Designing a nanobody against a bacterial nuclear transport factor 2 family protein

The surface to be covered is a mostly helical patch near the N-terminus of a bacterial nuclear transport factor 2 family protein, where small alanines lie among larger hydrophobic and polar side chains. All structures and binding outcomes here are computed by a model, and none is measured in an experiment.

Target sequence: MPENNNPNEIQILKALSAAWDQTLASNDAEAIDRFMADDWAIVSEHGAMTKEKFLAMVASGDLTHETFKGEIISVRQYGEVAVLSGRVKNNGHYKSQPFSSDEWTTDVFVKRNGTWLCVHSHITAVKPA

Starting nanobody: EVQLVESGGGLVQPGGSLRLSCAASGFTLKVLLMSWVRQAPGKGLEWVSYITDDSDYINYADSVKGRFTISRDNSKNTLYLQMNSLRAEDTASYYCARLVIDPSLRFVWGQGTLVTVSS

Modelled complex:
């Protein structure tokens, strides 16, 4: 196939984000890991959390998601770096306490060795109307 | 290796319908997502629709919402695109693709099937 017959990188990134959401709702730490760079971290109003801590909470069952549904708002590509902005609604439990969230998200992907991996995520709560 | 073969394209009048199929063979890989992408003559690629493996996430391009429906039949290892209320603007080569783990994440692409919408 000529290169112009493949979807552009933006469509690949959208597909990766949708698949990652599916794995987050599955609570399968090994599958979730495949989308994340080793140095991934997430920042929220509660501070920063490393990939290692995040996946440990998933693996132990301290963090679970029952639903995790994202919508991509934009994808901006800057060479081998891409910034995905979106909105995620999710439900889950943290240490057996239920939560429900509606969040603006930013995910930064870097292409390393031909593979897009998320290196950083940032979430901000969606302000109620 | 996984191979994807699209079929069901052809010539159809505006307002008509077609059903595209994408059969997979050699399939032993974990599939995370399946999609339809199209390319109109002289244009770039446009994502049409995708469905995740568990069917929790289905999305459509705005240009086809309400007219096209993506679905799959796991017993036949086949992805479908039902296209209704076809317009001249839907004329394109239609490709299917699957996001798989083998051994890392990658897309597997089909060869495409031509849809021509013309009076």
């Amino acid at each position: 196939m000529p290169e112009n017959n493949n979807p552009n990188e933006i469509q690949i990134l959208k597909a990766l984000s949708a698949a990652w959401d599916q794995t987050l709702a599955s609570n399968d730490a090994e599958a979730i890991d495949r989308f994340m760079a080793d140095d991934w971290a997430i920042v929220s109003e509660h501070g920063a959390m490393t990939k290692e801590k995040f996946l440990a909470m998933v693996a132990s069952g301290d963090l679970t998601h029952e639903t995790f549904k994202g919508e991509i708002i934009s994808v901006r590509q800057y060479g081998e770096v891409a910034v995905l902005s979106g909105r995620v609604k999710n439900n889950g439990h943290y240490k057996s306490q239920p939560f429900s969230s509606d969040e603006w998200t930013t995910d930064v992907f870097v292409k390393r060795n031909g593979t897009w991996l998320c290196v950083h995520s940032h979430i901000t709560a969606v302000k109620p109307a | 290796e996984v191979q994807l073969v699209e079929s069901g394209g052809g010539l159809v009048q505006p307002g008509g319908s077609l059903r595209l199929s994408c059969a997979a063979s050699g399939f032993t890989l974990k599939v995370l997502l399946m999609s339809w992408v199209r390319q109109a003559p002289g244009k770039g690629l446009e994502w049409v629709s995708y469905i995740t493996d568990d069917s929790d996430y289905i999305n459509y391009a705005d240009s086809v919402k309400g007219r096209f429906t993506i679905s799959r039949d796991n017993s036949k290892n086949t992805l479908y695109l039902q296209m209704n209320s076809l317009r001249a603007e839907d004329t394109a080569s239609y490709y299917c693709a699957r996001l798989v783990i083998d051994p890392s994440l990658r897309f597997v692409w089909g060869q495409g099937t031509l849809v021509t919408v013309s009076s």

Residues are numbered sequentially along each chain, not by an antibody scheme. Every edit is to the nanobody, and each variant is compared with the baseline, the best design so far. The starting design cannot be placed reliably on the target, so its contacts are unknown.

1. What happens with L32T+F107V, which shrinks hydrophobic side chains in CDR1 and CDR3? Result: The pair is predicted to diminish binding and is dropped. The nanobody's position stays uncertain, so no contact explains the decline.

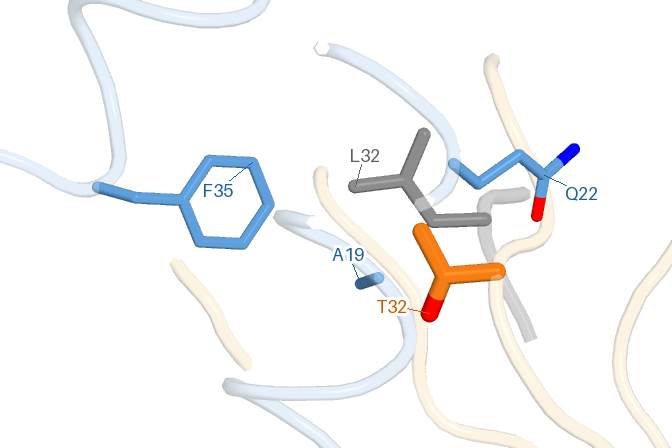
L32T is shown near target A19, Q22 and F35, with the old side chain gray, the new one orange and target residues blue. Each close-up shows one of several predicted models, with close polar atoms joined by dashes; a bond that most other predictions lack is treated as absent in the text.

2. How does F107Q fare, replacing that CDR3 ring with a polar amide? Result: It is predicted to be damaging, and the start remains the baseline. The model still finds no dependable placement, though both variants lacking F107 hint that the ring is useful.

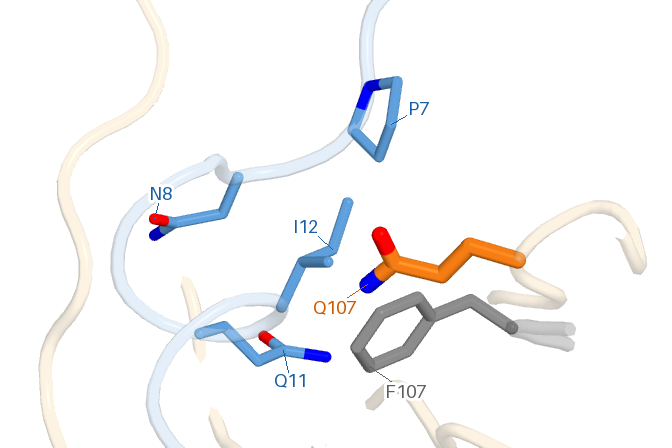
F107Q is shown near target P7, N8, Q11 and I12, with the old binder laid onto the new pose.

3. What does T52N do, exchanging a branched CDR2 side chain for an amide? Result: Binding is predicted to diminish, so T52 stays. With neither complex well defined, the cause is unclear.

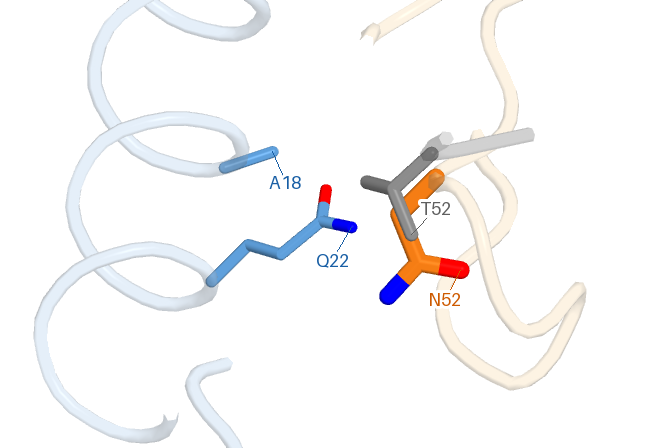
T52N is shown beside target A18 and Q22.

4. What follows from P103E, which swaps a rigid CDR3 proline for a flexible, acidic residue? Result: The edit is predicted to be advantageous and enters the baseline. The nanobody now takes a definite position, with the E103 backbone hydrogen-bonding to target R34. No salt bridge appears, so freeing the loop's shape may matter as much as adding charge.

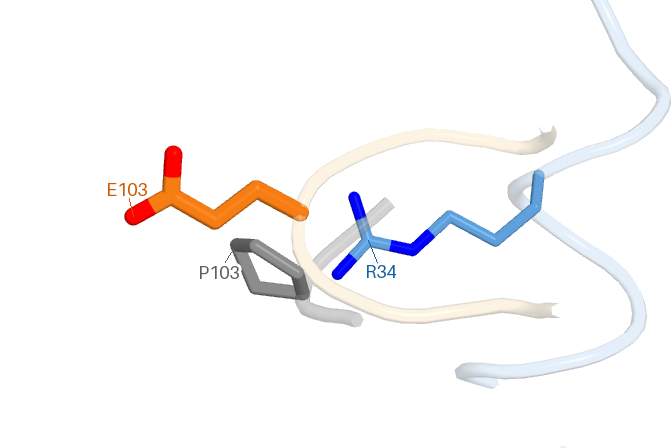
P103E is shown near target R34, with the old binder laid onto the new pose.

5. In CDR2, D54 rests against target Q22 and hydrogen-bonds to it through the backbone. What does D54N change? Result: It is predicted to boost binding and is kept. N54 makes the same contacts, while framework L45 loses touch with target N5 and P7, and framework W47 with target P7. The contacts do not explain the gain, though a neutral amide may be cheaper to shield from water than a carboxylate.

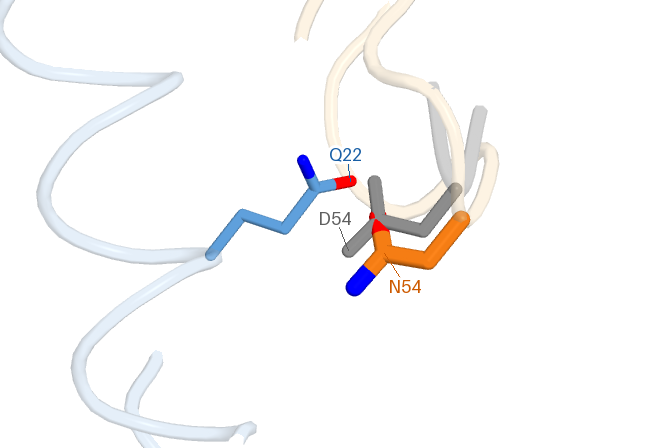
D54N is shown beside target Q22.

6. L33 in CDR1 covers target A15 and A19. In CDR2, N59 grazes target Q11, while Y57 lies against target A18, D21, K69 and G70, hydrogen-bonding to D21 and the backbone of F68 and G70. How does L33N+Y57H+N59D fare? Result: The combination is predicted to be severely damaging and is discarded. The complex loses its definition. A polar group facing the alanines could be costly, but the three effects cannot be separated.

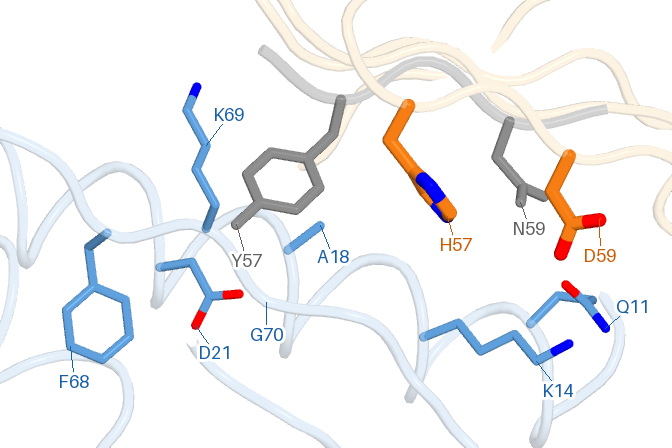
Y57H and N59D are shown among target Q11, K14, A18, D21, F68, K69 and G70.

7. D102 in CDR3 hydrogen-bonds to target R34 through its backbone. What happens when D102G removes the side chain? Result: The edit is predicted to be tolerated, with no clear gain, so the baseline keeps D102. Glycine makes the same bond, suggesting that the acidic group contributes little.

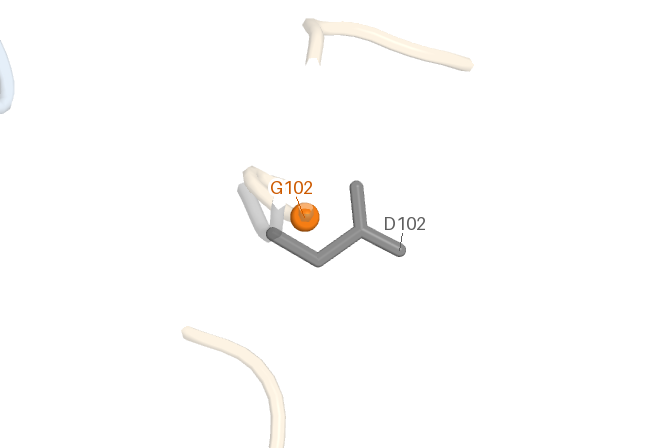
D102G is shown, with no target residue close enough to be drawn.

8. What does L33Y do to the spot where leucine meets target A15 and A19? Result: Predicted binding diminishes sharply, and L33 stays. The nanobody can no longer be placed reliably. The alanines leave the helix backbone close by, so a long, rigid ring probably has too little room.

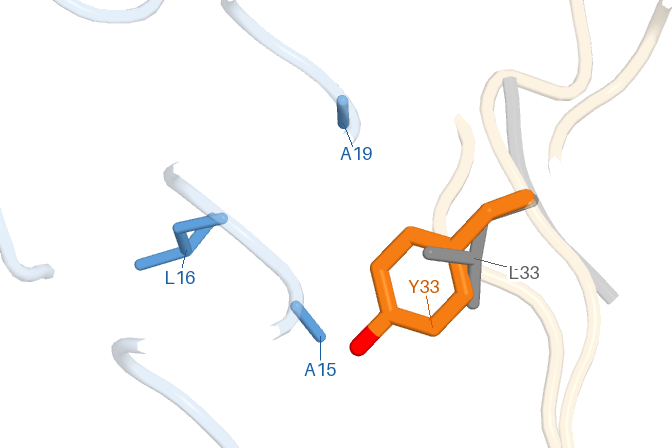
L33Y is shown near target A15, L16 and A19.

9. N54 touches and hydrogen-bonds to target Q22. In CDR3, L99 meets target L16, and the D102 backbone bonds to target R34. What comes of N54Q+L99M+D102F? Result: The set is predicted to be highly damaging and is dropped. M99 reaches target A15, L16, A19 and F35, but Q54 keeps only the backbone bond and F102 has no lasting contact. Y57 also loosens from target D21 and F68, and I101 from target R34. Wider contact at one position evidently need not offset losses elsewhere.

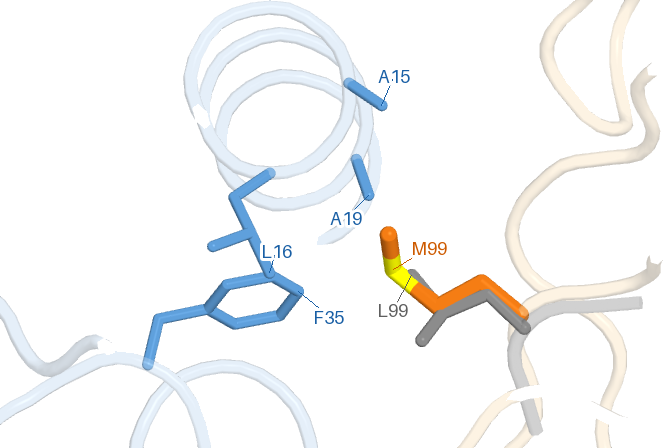
L99M is shown among target A15, L16, A19 and F35.

10. In CDR2, Y50 sits on target A15 and A18, and the D53 backbone bonds to target Q22. How does Y50F+D53F fare? Result: The pair is predicted to boost binding and becomes the baseline. F50 lies against target K14 and A15, and F53 retains the backbone bond, although Y57 stops leaning on target D21 and loses its bonds to the target backbone at F68 and G70. Shedding a hydroxyl or a charge may suit this alanine-rich face, but neither edit is tested alone.

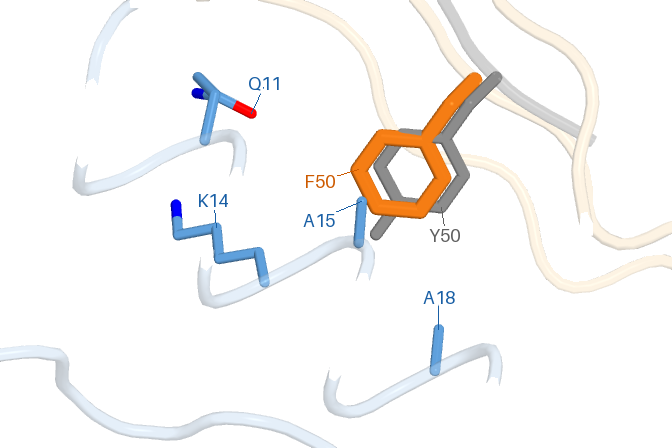
Y50F is shown near target Q11, K14, A15 and A18.

11. L32 nestles against target A19, T23 and F35, its backbone bonded to target Q22, while D102 and E103 now only brush target R34. What do the rings of L32F+D102Y+E103Y do? Result: They are predicted to diminish binding greatly and are not kept. No dependable placement remains. Crowding at position 32 or the loss of two acids near the arginine could be responsible.

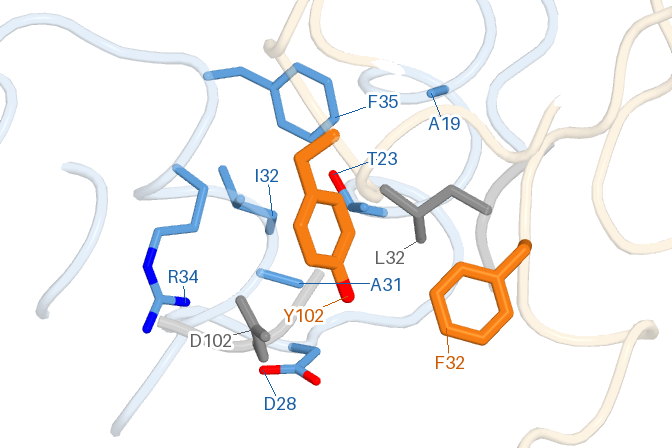
L32F and D102Y are shown near target A19, T23, D28, A31, R34 and F35, with the variant laid onto the earlier pose.

12. Besides the contacts of L32, the baseline has T52 on target A18 and, in CDR3, L105 on target R34 and F35. What follows from L32R+T52K+L105D? Result: Heavy damage to binding is predicted, so the baseline stands. The model cannot settle on a complex. Each edit puts a charge against a largely nonpolar spot, probably stripping it of water with little compensation.

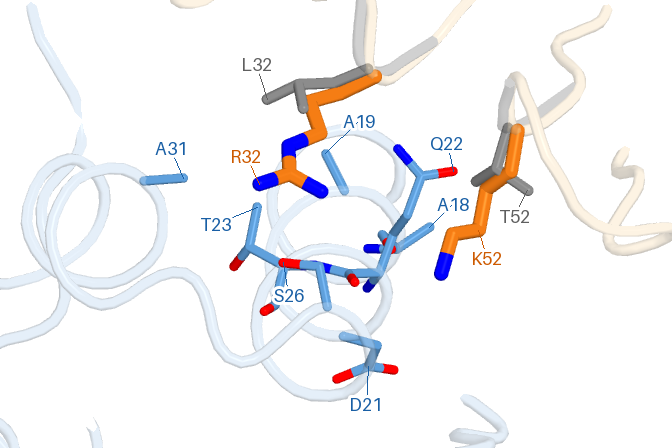
L32R and T52K are shown near target A18, A19, D21, Q22 and T23, with the variant laid onto the earlier pose.

13. In CDR3, I101 contacts target A31 and R34, D102 skims target R34, and S104 has no steady partner. What is the effect of I101V+D102G+S104I? Result: The trio is predicted to be advantageous and is carried forward. V101 touches only target A31, the G102 backbone bonds to target R34, and I104 grazes that arginine. The loop may sit better around it. D102G alone was neutral in an earlier baseline, so the gain may depend on its companions.

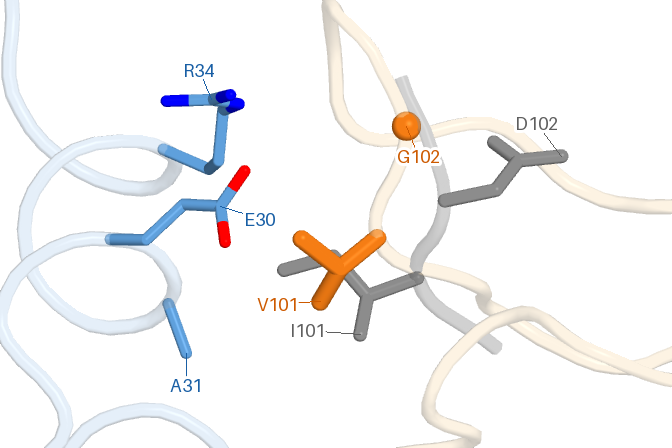
I101V and D102G are shown near target E30, A31 and R34.

14. L33, T52 and V101 each cover a target alanine: A15, A18 and A31, respectively. How does L33V+T52V+V101M fare? Result: Binding is predicted to diminish steeply, and the edits are dropped. M101 spreads over target A31, R34 and F35, and V52 adds target Q22, but V33 scarcely reaches target A15 and A19. Despite new contacts from L99 and L105, L32 leaves target T23, and N54 and E103 lose their backbone bonds to target Q22 and R34. The altered lengths may shift the whole fit.

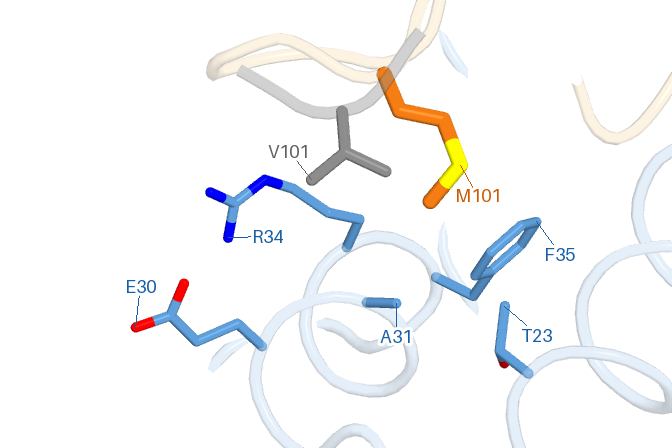
V101M is shown among target T23, E30, A31, R34 and F35.

15. N59 now lies against target Q11, hydrogen-bonding to its side chain and backbone, and the E103 backbone bonds to target R34. What does N59P+E103Y do? Result: The pair is predicted to be very damaging and is set aside. The nanobody's position becomes uncertain. Proline cannot reproduce the amide's bonds and may distort the strand, although tyrosine at 103 could share the blame.

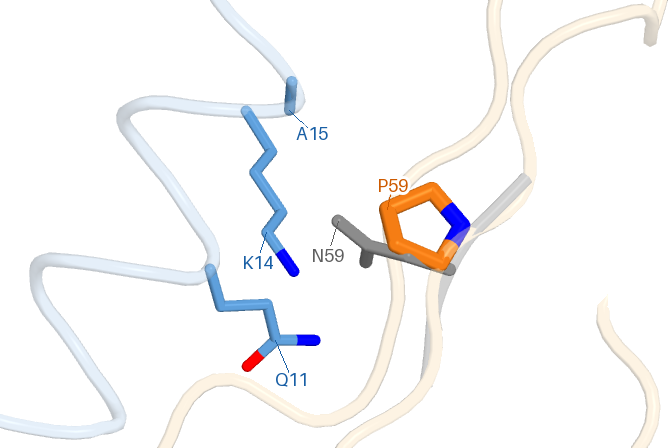
N59P is shown near target Q11, K14 and A15, with the variant laid onto the earlier pose.

16. L32 contacts target T23 and F35 and bonds to target Q22, L105 rests on target R34 and F35, and F107 meets target I12. What comes of L32I+L105V+F107L, which keeps all three hydrophobic? Result: It is predicted to diminish binding markedly and is not adopted. I32 touches target A19, Q22, T23 and F35 but lacks the backbone bond. V105 keeps the same partners, while L107 makes no persistent contact. Shape and reach seem to matter beyond hydrophobicity.

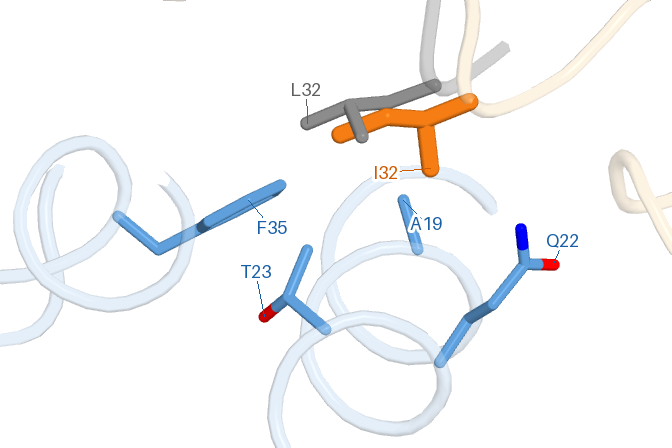
L32I is shown among target A19, Q22, T23 and F35.

17. L32 and L105 both touch target F35, with L32 also meeting target Q22 and T23, and L105 target R34. What happens with L32D+L105I? Result: Severe damage to binding is predicted, and both leucines stay. I105 keeps its partners, but D32 merely brushes target Q22. V31, T52 and L99 gain contacts, while W47 leaves target N8, T52 leaves target A18 and N54 loses its bond to target Q22. A carboxylate probably suits the nonpolar site poorly, though it is not tested alone.

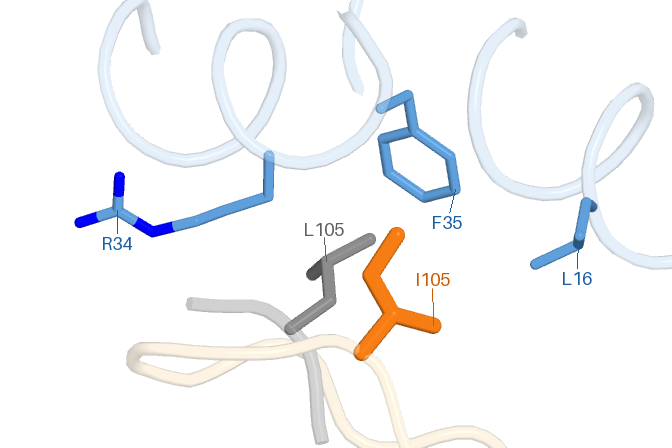
L105I is shown near target L16, R34 and F35.

18. K30 in CDR1 forms a salt bridge with target D28, and Y57 lies along target K14, A15 and A18. How does K30D+Y57R fare? Result: The pair is predicted to be strongly damaging, leaving the baseline unchanged. R57 gains a salt bridge with target D21, touches target A18 and G70, and bonds to the backbone of the latter. D30 has no steady contact. The new bridge apparently cannot repay losing the old one and the ring's cover of the helix.

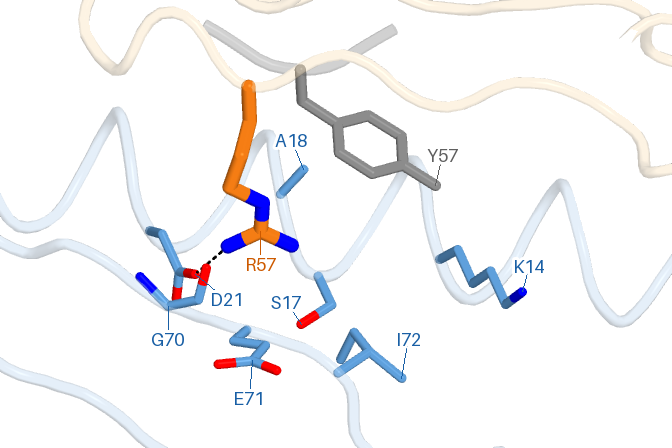
Y57R is shown near target K14, S17, A18, D21 and G70.

The best design is variant 13, carrying Y50F+D53F+D54N+I101V+D102G+P103E+S104I. It is predicted to bind far better than the start, with a confidently modelled interface.

Final nanobody: EVQLVESGGGLVQPGGSLRLSCAASGFTLKVLLMSWVRQAPGKGLEWVSFITFNSDYINYADSVKGRFTISRDNSKNTLYLQMNSLRAEDTASYYCARLVVGEILRFVWGQGTLVTVSS

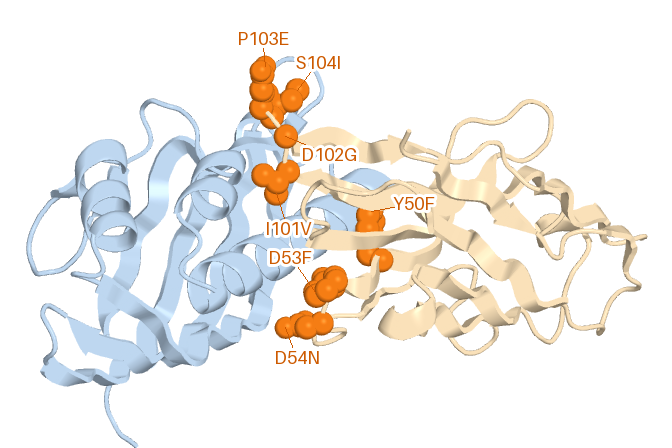
The final complex shows the target in pale blue, the binder in pale orange and side chains that differ from the start as orange spheres.

The predictions favor a closely fitted hydrophobic cover for this target's helices. That means leucine at binder 33 over target A15, leucines at 32 and 105 against target F35, and compact T52 and V101 over target A18 and A31. Aromatic W47, F50, Y57 and F107 cover the target stretch from N8 to A18.

Around this core, the models favor lysine at binder 30 for target D28, an amide at 59 for target Q11, and a neutral asparagine at 54. Target Q22 is held by the backbone of binder 32, 53 and 54, and target R34 by that of 102 and 103, so loop shape appears important, with glutamate preferred to proline at 103.

The predictions argue against a large ring at 33, charges on the nonpolar contacts, proline at 59 and shortening F107, although much of this evidence comes from combined edits. They also caution that extra contacts at one position can accompany a poorer fit overall.